# Binding a bacterial sheet: side chains and backbone at a KTSC domain

An exposed β-strand poses a two-part chemical problem. Its backbone offers hydrogen bonds only to a well-aligned partner, while the surrounding side chains, some greasy and some charged, each need a suitable neighbor. The target here, a KTSC domain-containing protein from Bifidobacterium, presents such a site to a 63-residue minibinder.

Target sequence: MSGRYSLPDGIGVPYHVPISDTESDLHIQVGDRFYGFVRESRLFDGRCEYTPLAPVGGYYEPVGDTQYPTLPEALAALADHLGDEDLKHRLEKES

Starting binder: QKFPSPLFFYIIDGGKIRAKPIYDDEQMEEAIKYFEENEEEYKKNPYIYKIAKELIEEWRKKQ

Computed backbone of the complex, before any changes:
Amino acid sequence: MSGRYSLPDGIGVPYHVPISDTESDLHIQVGDRFYGFVRESRLFDGRCEYTPLAPVGGYYEPVGDTQYPTLPEALAALADHLGDEDLKHRLEKES
Amino acid sequence: QKFPSPLFFYIIDGGKIRAKPIYDDEQMEEAIKYFEENEEEYKKNPYIYKIAKELIEEWRKKQ
Repeated sequence: MSGRYSLPDGIGVPYHVPISDTESDLHIQVGDRFYGFVRESRLFDGRCEYTPLAPVGGYYEPVGDTQYPTLPEALAALADHLGDEDLKHRLEKES
Repeated sequence: QKFPSPLFFYIIDGGKIRAKPIYDDEQMEEAIKYFEENEEEYKKNPYIYKIAKELIEEWRKKQ
């Protein structure tokens, strides 16, 4: 039950969907609504990287070309992509 | 009336795993056709193969 991700109020515990030996899609909820995906990738040294995914051309695709070392950073990038400045700002303070 | 969460179908394309939102039966039928045409590629990933098979099975029960 630990605060593994250090997320601000209003963001629920992500729902994990394993998609390979090293990757999971994290389903992000804000309030009671689906907000988006973040792909969590486990690296060879045990660290994780986080890739924000947003709808592009009928699929969820990486936002930019950057992987982030924490979930709040990846979510801030997702919020920025969506034009959600309030959530972006709140997430940047948590990181 | 509550809006449902989006239904997502995973597409394996050139080794990449992409999530496709599904909004109606026609889109689901297209995703199933893709899965059937590319089943050998799906079989290489037991996680995605299981997710796709279970989703197709659940959808067919509702038809």

Every structure and binding outcome below is a computed prediction, with no experiment behind it. Each mutant is built from and compared with the baseline, the best design up to that point. All changes are made in the binder.

## The strand facing target Tyr60

True or false: Ala19Tyr would boost predicted affinity. Binder Ala19, in the second strand, touches target Phe37 and shares a backbone hydrogen bond with target Tyr60.

False; predicted affinity goes down. The tyrosine keeps those contacts, leans on target Asp25 and Tyr60, and hydrogen-bonds to target Arg39. However, binder Ile17 loses its backbone bond to that same arginine, suggesting that the large ring displaces a useful interaction.

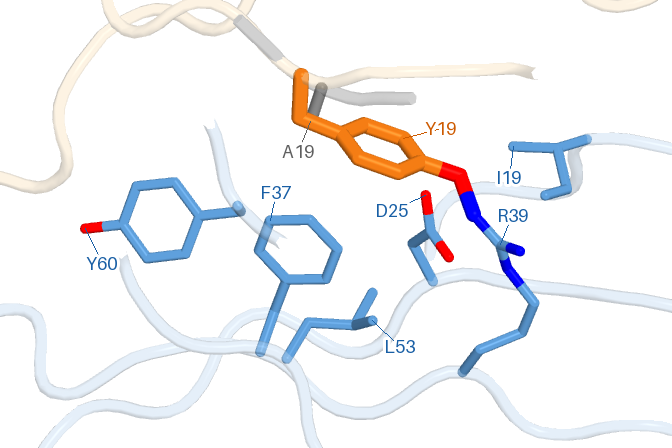
Ala19Tyr near target Asp25, Phe37, Arg39 and Tyr60, with the old side chain gray, the new one orange and target residues blue. These views use one predicted model apiece and draw its polar contacts as dashes; the text follows the consensus of the predictions, so the two can differ.

Binder Arg18 lies against target Tyr59 and forms a salt bridge with Glu61. Can you tell whether modelled binding gets worse or better with Arg18Tyr?

Worse, most likely. The ring touches both target residues, but a neutral side chain cannot form the salt bridge, which probably accounts for the decline.

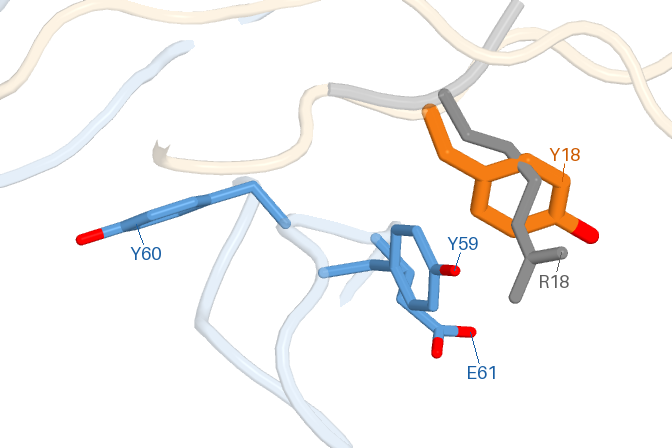
Arg18Tyr beside target Tyr59, Tyr60 and Glu61.

What is the expected outcome of Ala19Ile, which replaces the small methyl group facing target Phe37?

Probably improved binding, and this mutant becomes the baseline. Isoleucine nestles against target Phe37 and Tyr60 while preserving the backbone bond. Branched at its β-carbon, it suits a strand, and it plausibly fills space without disturbing target Arg39 as tyrosine does.

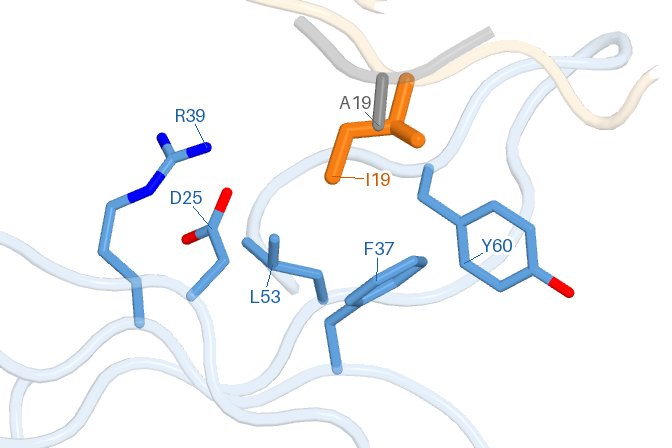
Ala19Ile among target Asp25, Phe37, Arg39, Leu53 and Tyr60.

## The acidic flanks

Binder Tyr10 covers target Val17 and Ile19 and hydrogen-bonds to Asp25. Binder Tyr47, in the second helix, lies along target Pro18 through Asp21 and hydrogen-bonds to that aspartate. True or false: Tyr10Val/Tyr47Gln would raise predicted affinity.

False; predicted affinity falls steeply, and no reliable bound arrangement emerges. Each tyrosine combines a broad ring with a hydrogen-bond donor, a combination neither replacement offers. Because they change together, their shares of the loss are unknown.

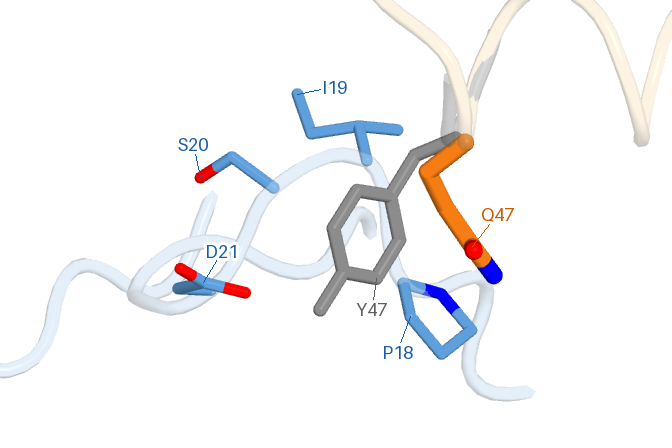
The Tyr47Gln change overlaid on the baseline pose, beside target Pro18, Ile19, Ser20 and Asp21.

Does modelled binding get worse or better with Arg18Asp, at the arginine that rests on target Tyr59 and pairs with Glu61?

Much worse, most likely, with the binder's placement left uncertain. Aspartate is short and would bring negative charge toward the glutamate. Repulsion, added to the missing salt bridge, could explain why it fares worse than neutral tyrosine.

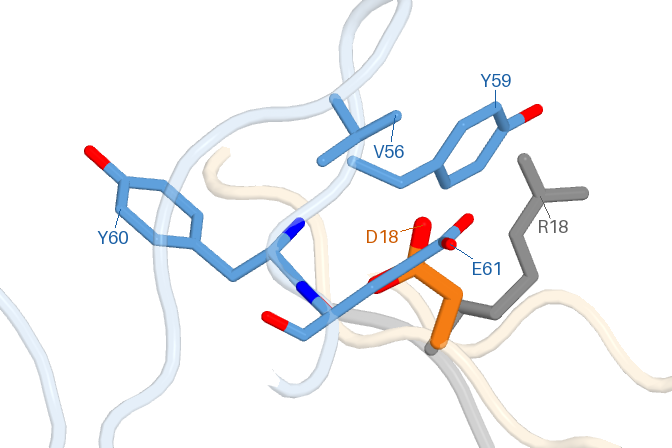
Arg18Asp superimposed on the baseline pose, near target Val56, Tyr59, Tyr60 and Glu61.

What binding outcome is expected from Tyr10His alone? The tyrosine sits over target Val17 and Ile19 and bonds to Asp25.

Probably little change, so the baseline stays. Histidine gives up the packing but retains the hydrogen bond to target Asp25, which binder Ile19 now also touches. This suggests that the polar link matters more here than the ring's full size.

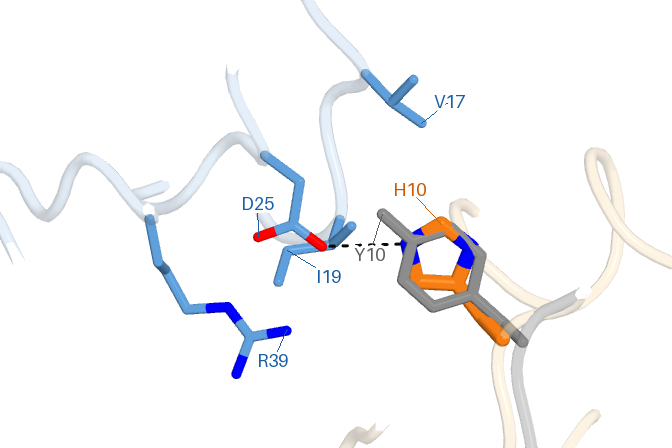
Tyr10His with target Val17, Ile19, Asp25 and Arg39.

## The rim and the N-terminal loop

True or false: Lys2Ile/Pro21Ala would boost predicted affinity. Binder Lys2 only grazes target Tyr15, while binder Pro21, in the second strand, rests on target Tyr60.

True, predicted affinity goes up, and both changes join the baseline. Binder Ile2 makes a backbone hydrogen bond to target Tyr15. Binder Ala21 still touches target Tyr60 and gains a backbone bond with Gly58. Proline has no amide hydrogen to donate, so replacing it plausibly extends the strand pairing, although neither change is tested alone.

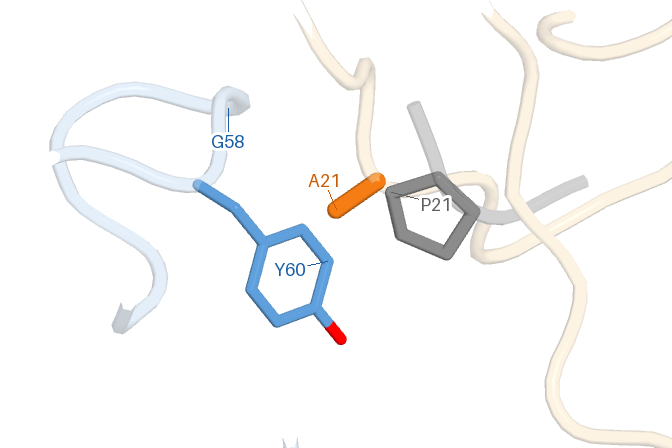
The Pro21Ala change next to target Gly58 and Tyr60.

Binder Ile51, in the second helix, contacts target Val17. Can you tell which way Ile51Lys moves modelled binding?

Most likely neither way, and the change is set aside. Lysine still touches the valine, presumably through the hydrocarbon part of its chain, while its charged tip could remain in water.

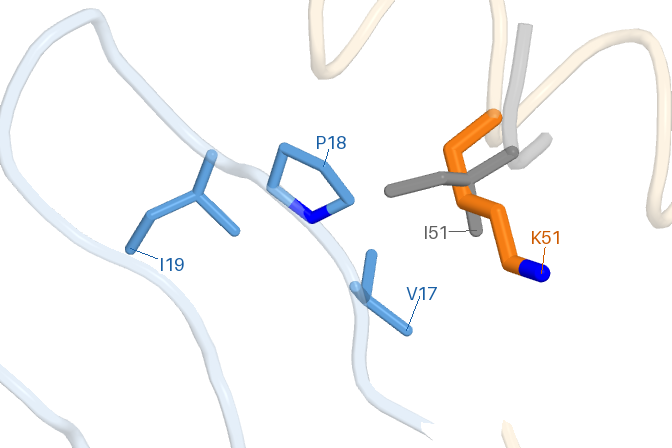
Ile51Lys near target Val17, Pro18 and Ile19.

What is the expected outcome of Ser5Trp/Ile19Val? Binder Ser5 merely brushes target Phe34; binder Ile19 meets target Phe37 and Tyr60 and pairs with the latter's backbone.

Probably about the same binding, so neither change is kept. The tryptophan spreads across target Pro14, Tyr15, His27, Gln29 and Phe34. The valine retains Phe37 and the backbone bond but no longer packs against Tyr60. A gain and a loss may cancel, or both changes may be neutral; the broader contact brings no net benefit.

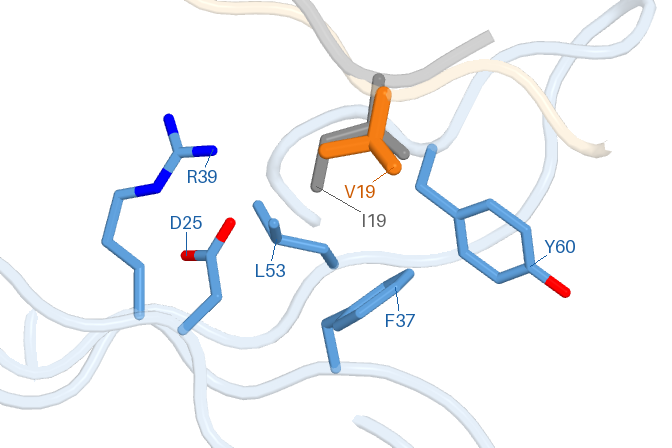
The Ile19Val change among target Asp25, Phe37, Arg39, Leu53 and Tyr60.

True or false: predicted affinity would rise with Ile2Leu, at the loop residue whose backbone bonds to target Tyr15.

True, predicted affinity rises, giving a new baseline. Yet the leucine has no persistent contact with the target. Binder Phe8 shifts from target His27 toward Phe34 and Tyr60, while binder Ile19 and Ala21 stop packing against Tyr60. These contacts do not clearly explain the gain, though the bond to Tyr15 appears dispensable.

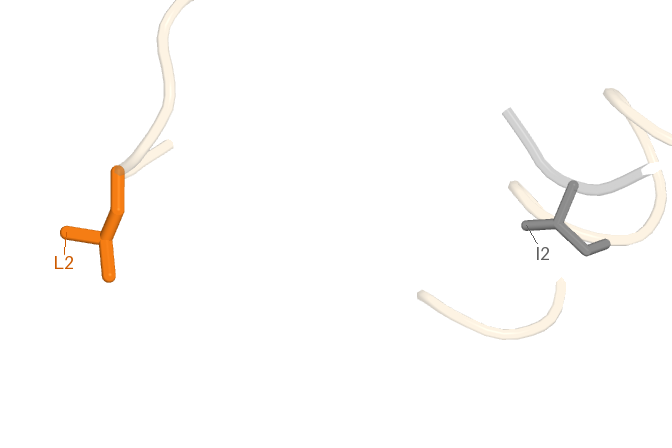
Ile2Leu, with the earlier binder overlaid on the mutant's pose and no target residue near enough to draw.

## The binder's two strands

Binder Ile19 now touches target Phe37 and keeps its backbone bond with Tyr60. Is modelled binding worse or better with Ile19Leu?

Worse, most likely. Leucine retains both interactions and packs against target Tyr60 too. Elsewhere, though, hydrogen bonds disappear between binder Ile17 and target Arg39, and between binder Asn45 and the backbone of target Ile19. Leucine has isoleucine's size but branches farther out, so shape seems to matter for seating the binder.

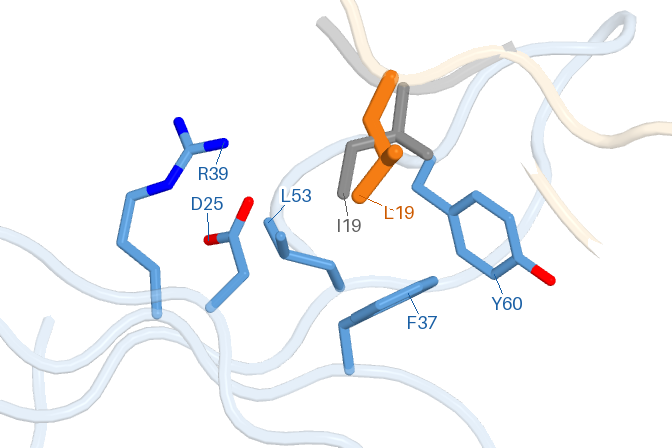
Ile19Leu surrounded by target Asp25, Phe37, Arg39, Leu53 and Tyr60.

What is the expected outcome of Phe8Leu? This first-strand phenylalanine sits among the rings of target Phe34, Phe37 and Tyr60.

Probably diminished binding. Leucine reaches target Phe37 and Tyr60 but misses Phe34, and binder Ile11 loses touch with target Tyr59. A broad, flat ring likely spans this aromatic cluster better than a smaller aliphatic group.

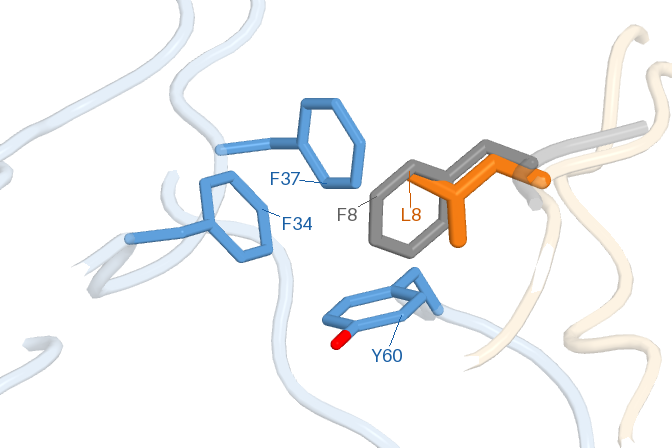
Phe8Leu facing target Phe34, Phe37 and Tyr60.

True or false: Lys20Val would boost predicted affinity. Binder Lys20 lies against target Tyr59.

False; predicted affinity drops. Valine still touches the tyrosine, but binder Ile11 no longer does. Lysine's long chain may cover the ring better, and its positive charge may suit this acidic target. A preference for strands is apparently not enough.

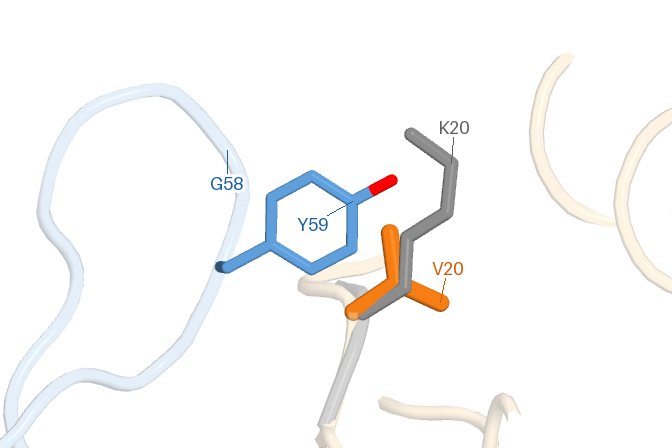
Lys20Val beside target Gly58 and Tyr59.

Can you tell how Ile19Ala/Ala21Met affects modelled binding? Binder Ile19 contacts target Phe37 and pairs with Tyr60's backbone, while binder Ala21 pairs with Gly58's.

It most likely gets worse. Both backbone bonds survive, and methionine stretches over target Pro55, Gly58, Tyr59 and Tyr60. Alanine touches Tyr60 but loses Phe37. Undoing the earlier favorable change at position 19 is a plausible cause, although methionine's own effect cannot be separated.

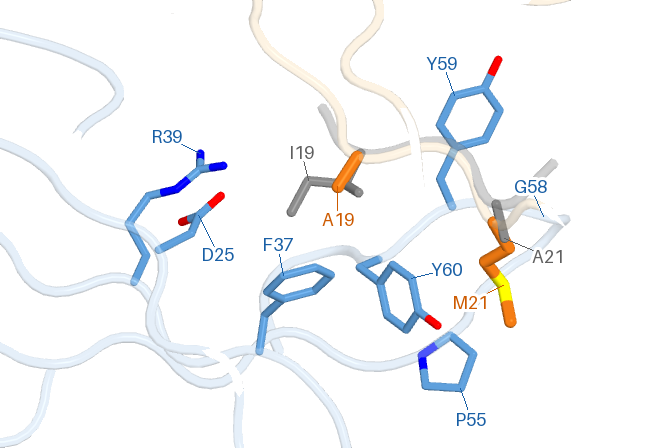
Ile19Ala/Ala21Met with target Phe37, Pro55, Gly58, Tyr59 and Tyr60.

What is the expected outcome of Tyr10Lys/Arg18Trp? Binder Tyr10 touches target Ile19 and bonds to Asp25; binder Arg18 engages target Tyr59 and Glu61.

Probably greatly diminished binding, with no trustworthy model of the complex. Tryptophan cannot form the salt bridge, and flexible lysine may be a poor substitute for a ring despite the nearby aspartate. The result fits the other replacements of Arg18, but either change could contribute.

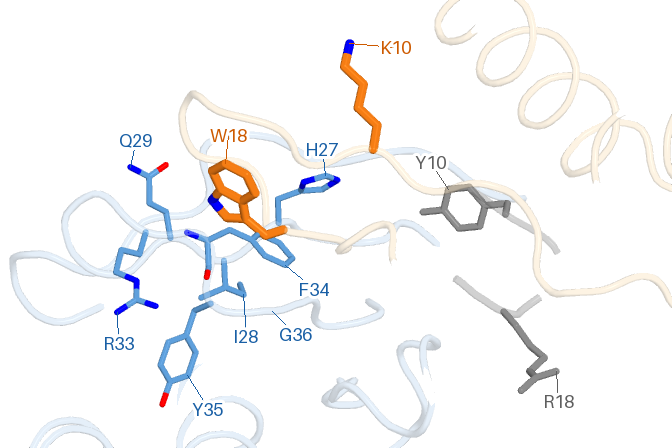
Tyr10Lys/Arg18Trp overlaid on the baseline pose, with target His27, Gln29, Arg33, Phe34 and Tyr35 among the residues drawn.

## Around target Ile19

True or false: Ile48Leu would increase predicted affinity. Binder Ile48, in the second helix, rests against target Ile19.

False; predicted affinity stays roughly level, and the baseline stands. Leucine makes the same contact. Unlike strand position 19, this helical position seems to accept either branching pattern.

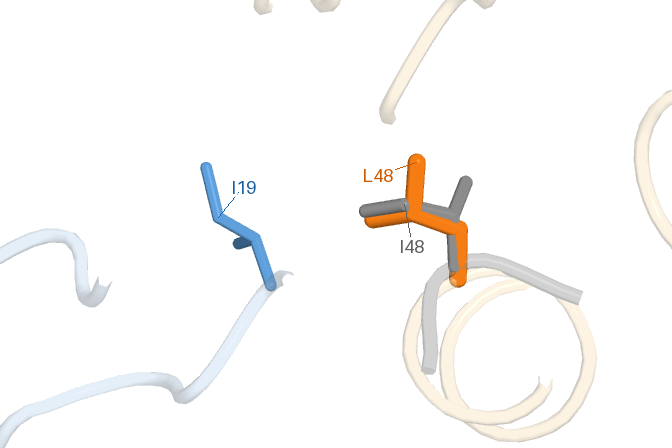
Ile48Leu against target Ile19.

Binder Ile11 touches target Tyr59. Binder Ile17 touches target Ile19, and its backbone bonds to target Arg39. Does Ile11Val/Ile17Val make modelled binding worse or better?

Worse, most likely. Neither valine holds a lasting contact with the target, and the bond to Arg39 is gone. Each is only one carbon smaller, suggesting that reach matters at one or both positions.

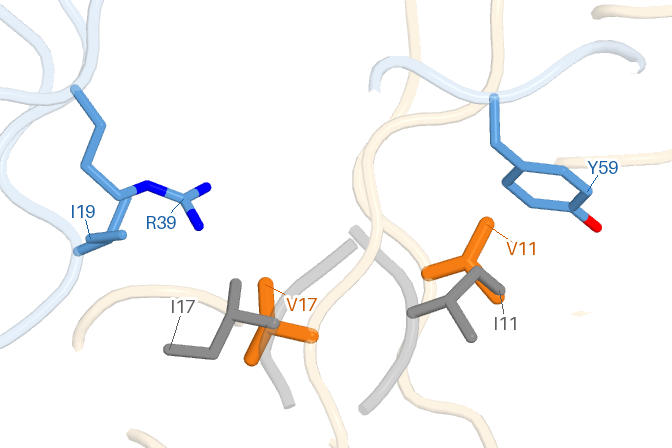
Ile11Val/Ile17Val near target Ile19, Arg39 and Tyr59.

What is the expected outcome of Ile48Tyr, at the helix residue that meets target Ile19?

Probably diminished binding. Tyrosine keeps that contact, but binder Ile17 loses both target Ile19 and its bond to Arg39, and binder Ala21 loses its bond with target Gly58. Since leucine is tolerated, the bulkier ring probably nudges the binder out of alignment.

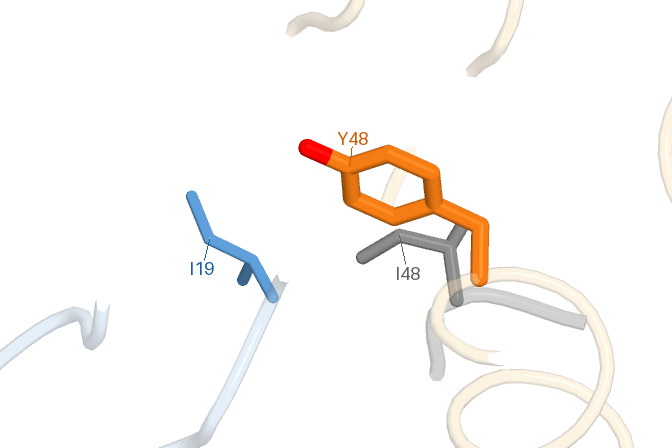
Ile48Tyr next to target Ile19.

## What this target wants

The best design overall carries Lys2Leu/Ala19Ile/Pro21Ala. It is predicted to bind far better than the starting binder, with a confidently modelled interface.

Final binder: QLFPSPLFFYIIDGGKIRIKAIYDDEQMEEAIKYFEENEEEYKKNPYIYKIAKELIEEWRKKQ

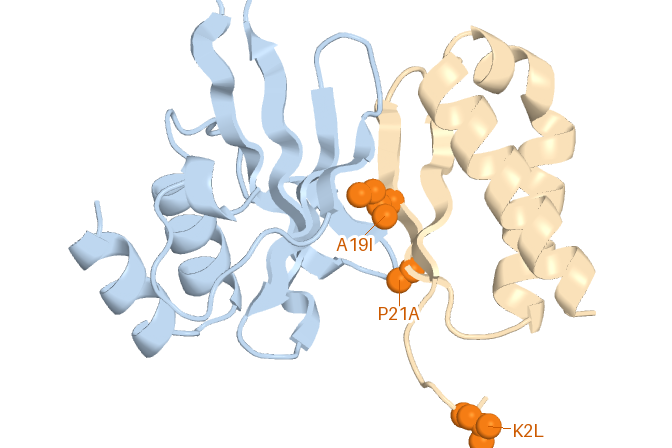
The final complex, with the target pale blue, the binder pale orange and side chains that differ from the start shown as orange spheres.

The predictions favor a binder strand whose positions 19 and 21 pair with the backbone of target Tyr60 and Gly58. Position 19 does well with a medium-sized, β-branched side chain against target Phe37: isoleucine outperforms alanine and leucine, while valine is level only in a mutant that also carries Trp5. Alanine at 21 supplies the amide hydrogen that proline lacks. Leucine is favored at position 2, for reasons that remain unclear.

Around that strand, the models favor binder Arg18 opposite target Glu61, Phe8 in the aromatic cluster, and long side chains at binder positions 11 and 20 over target Tyr59. Position 10 suits a ring that can hydrogen-bond to target Asp25, either tyrosine or histidine. Binder Ile17, Tyr47 and an isoleucine or leucine at 48 gather around target Ile19, with Tyr47 also bonding to target Asp21.

They disfavor removing or reversing the charge at binder position 18, placing tyrosine at 19 or 48, and shortening the side chains that span the site. Extra contact alone is a poor guide: several mutants that add packing but lose the bond from binder Ile17 to target Arg39 are predicted to bind less well.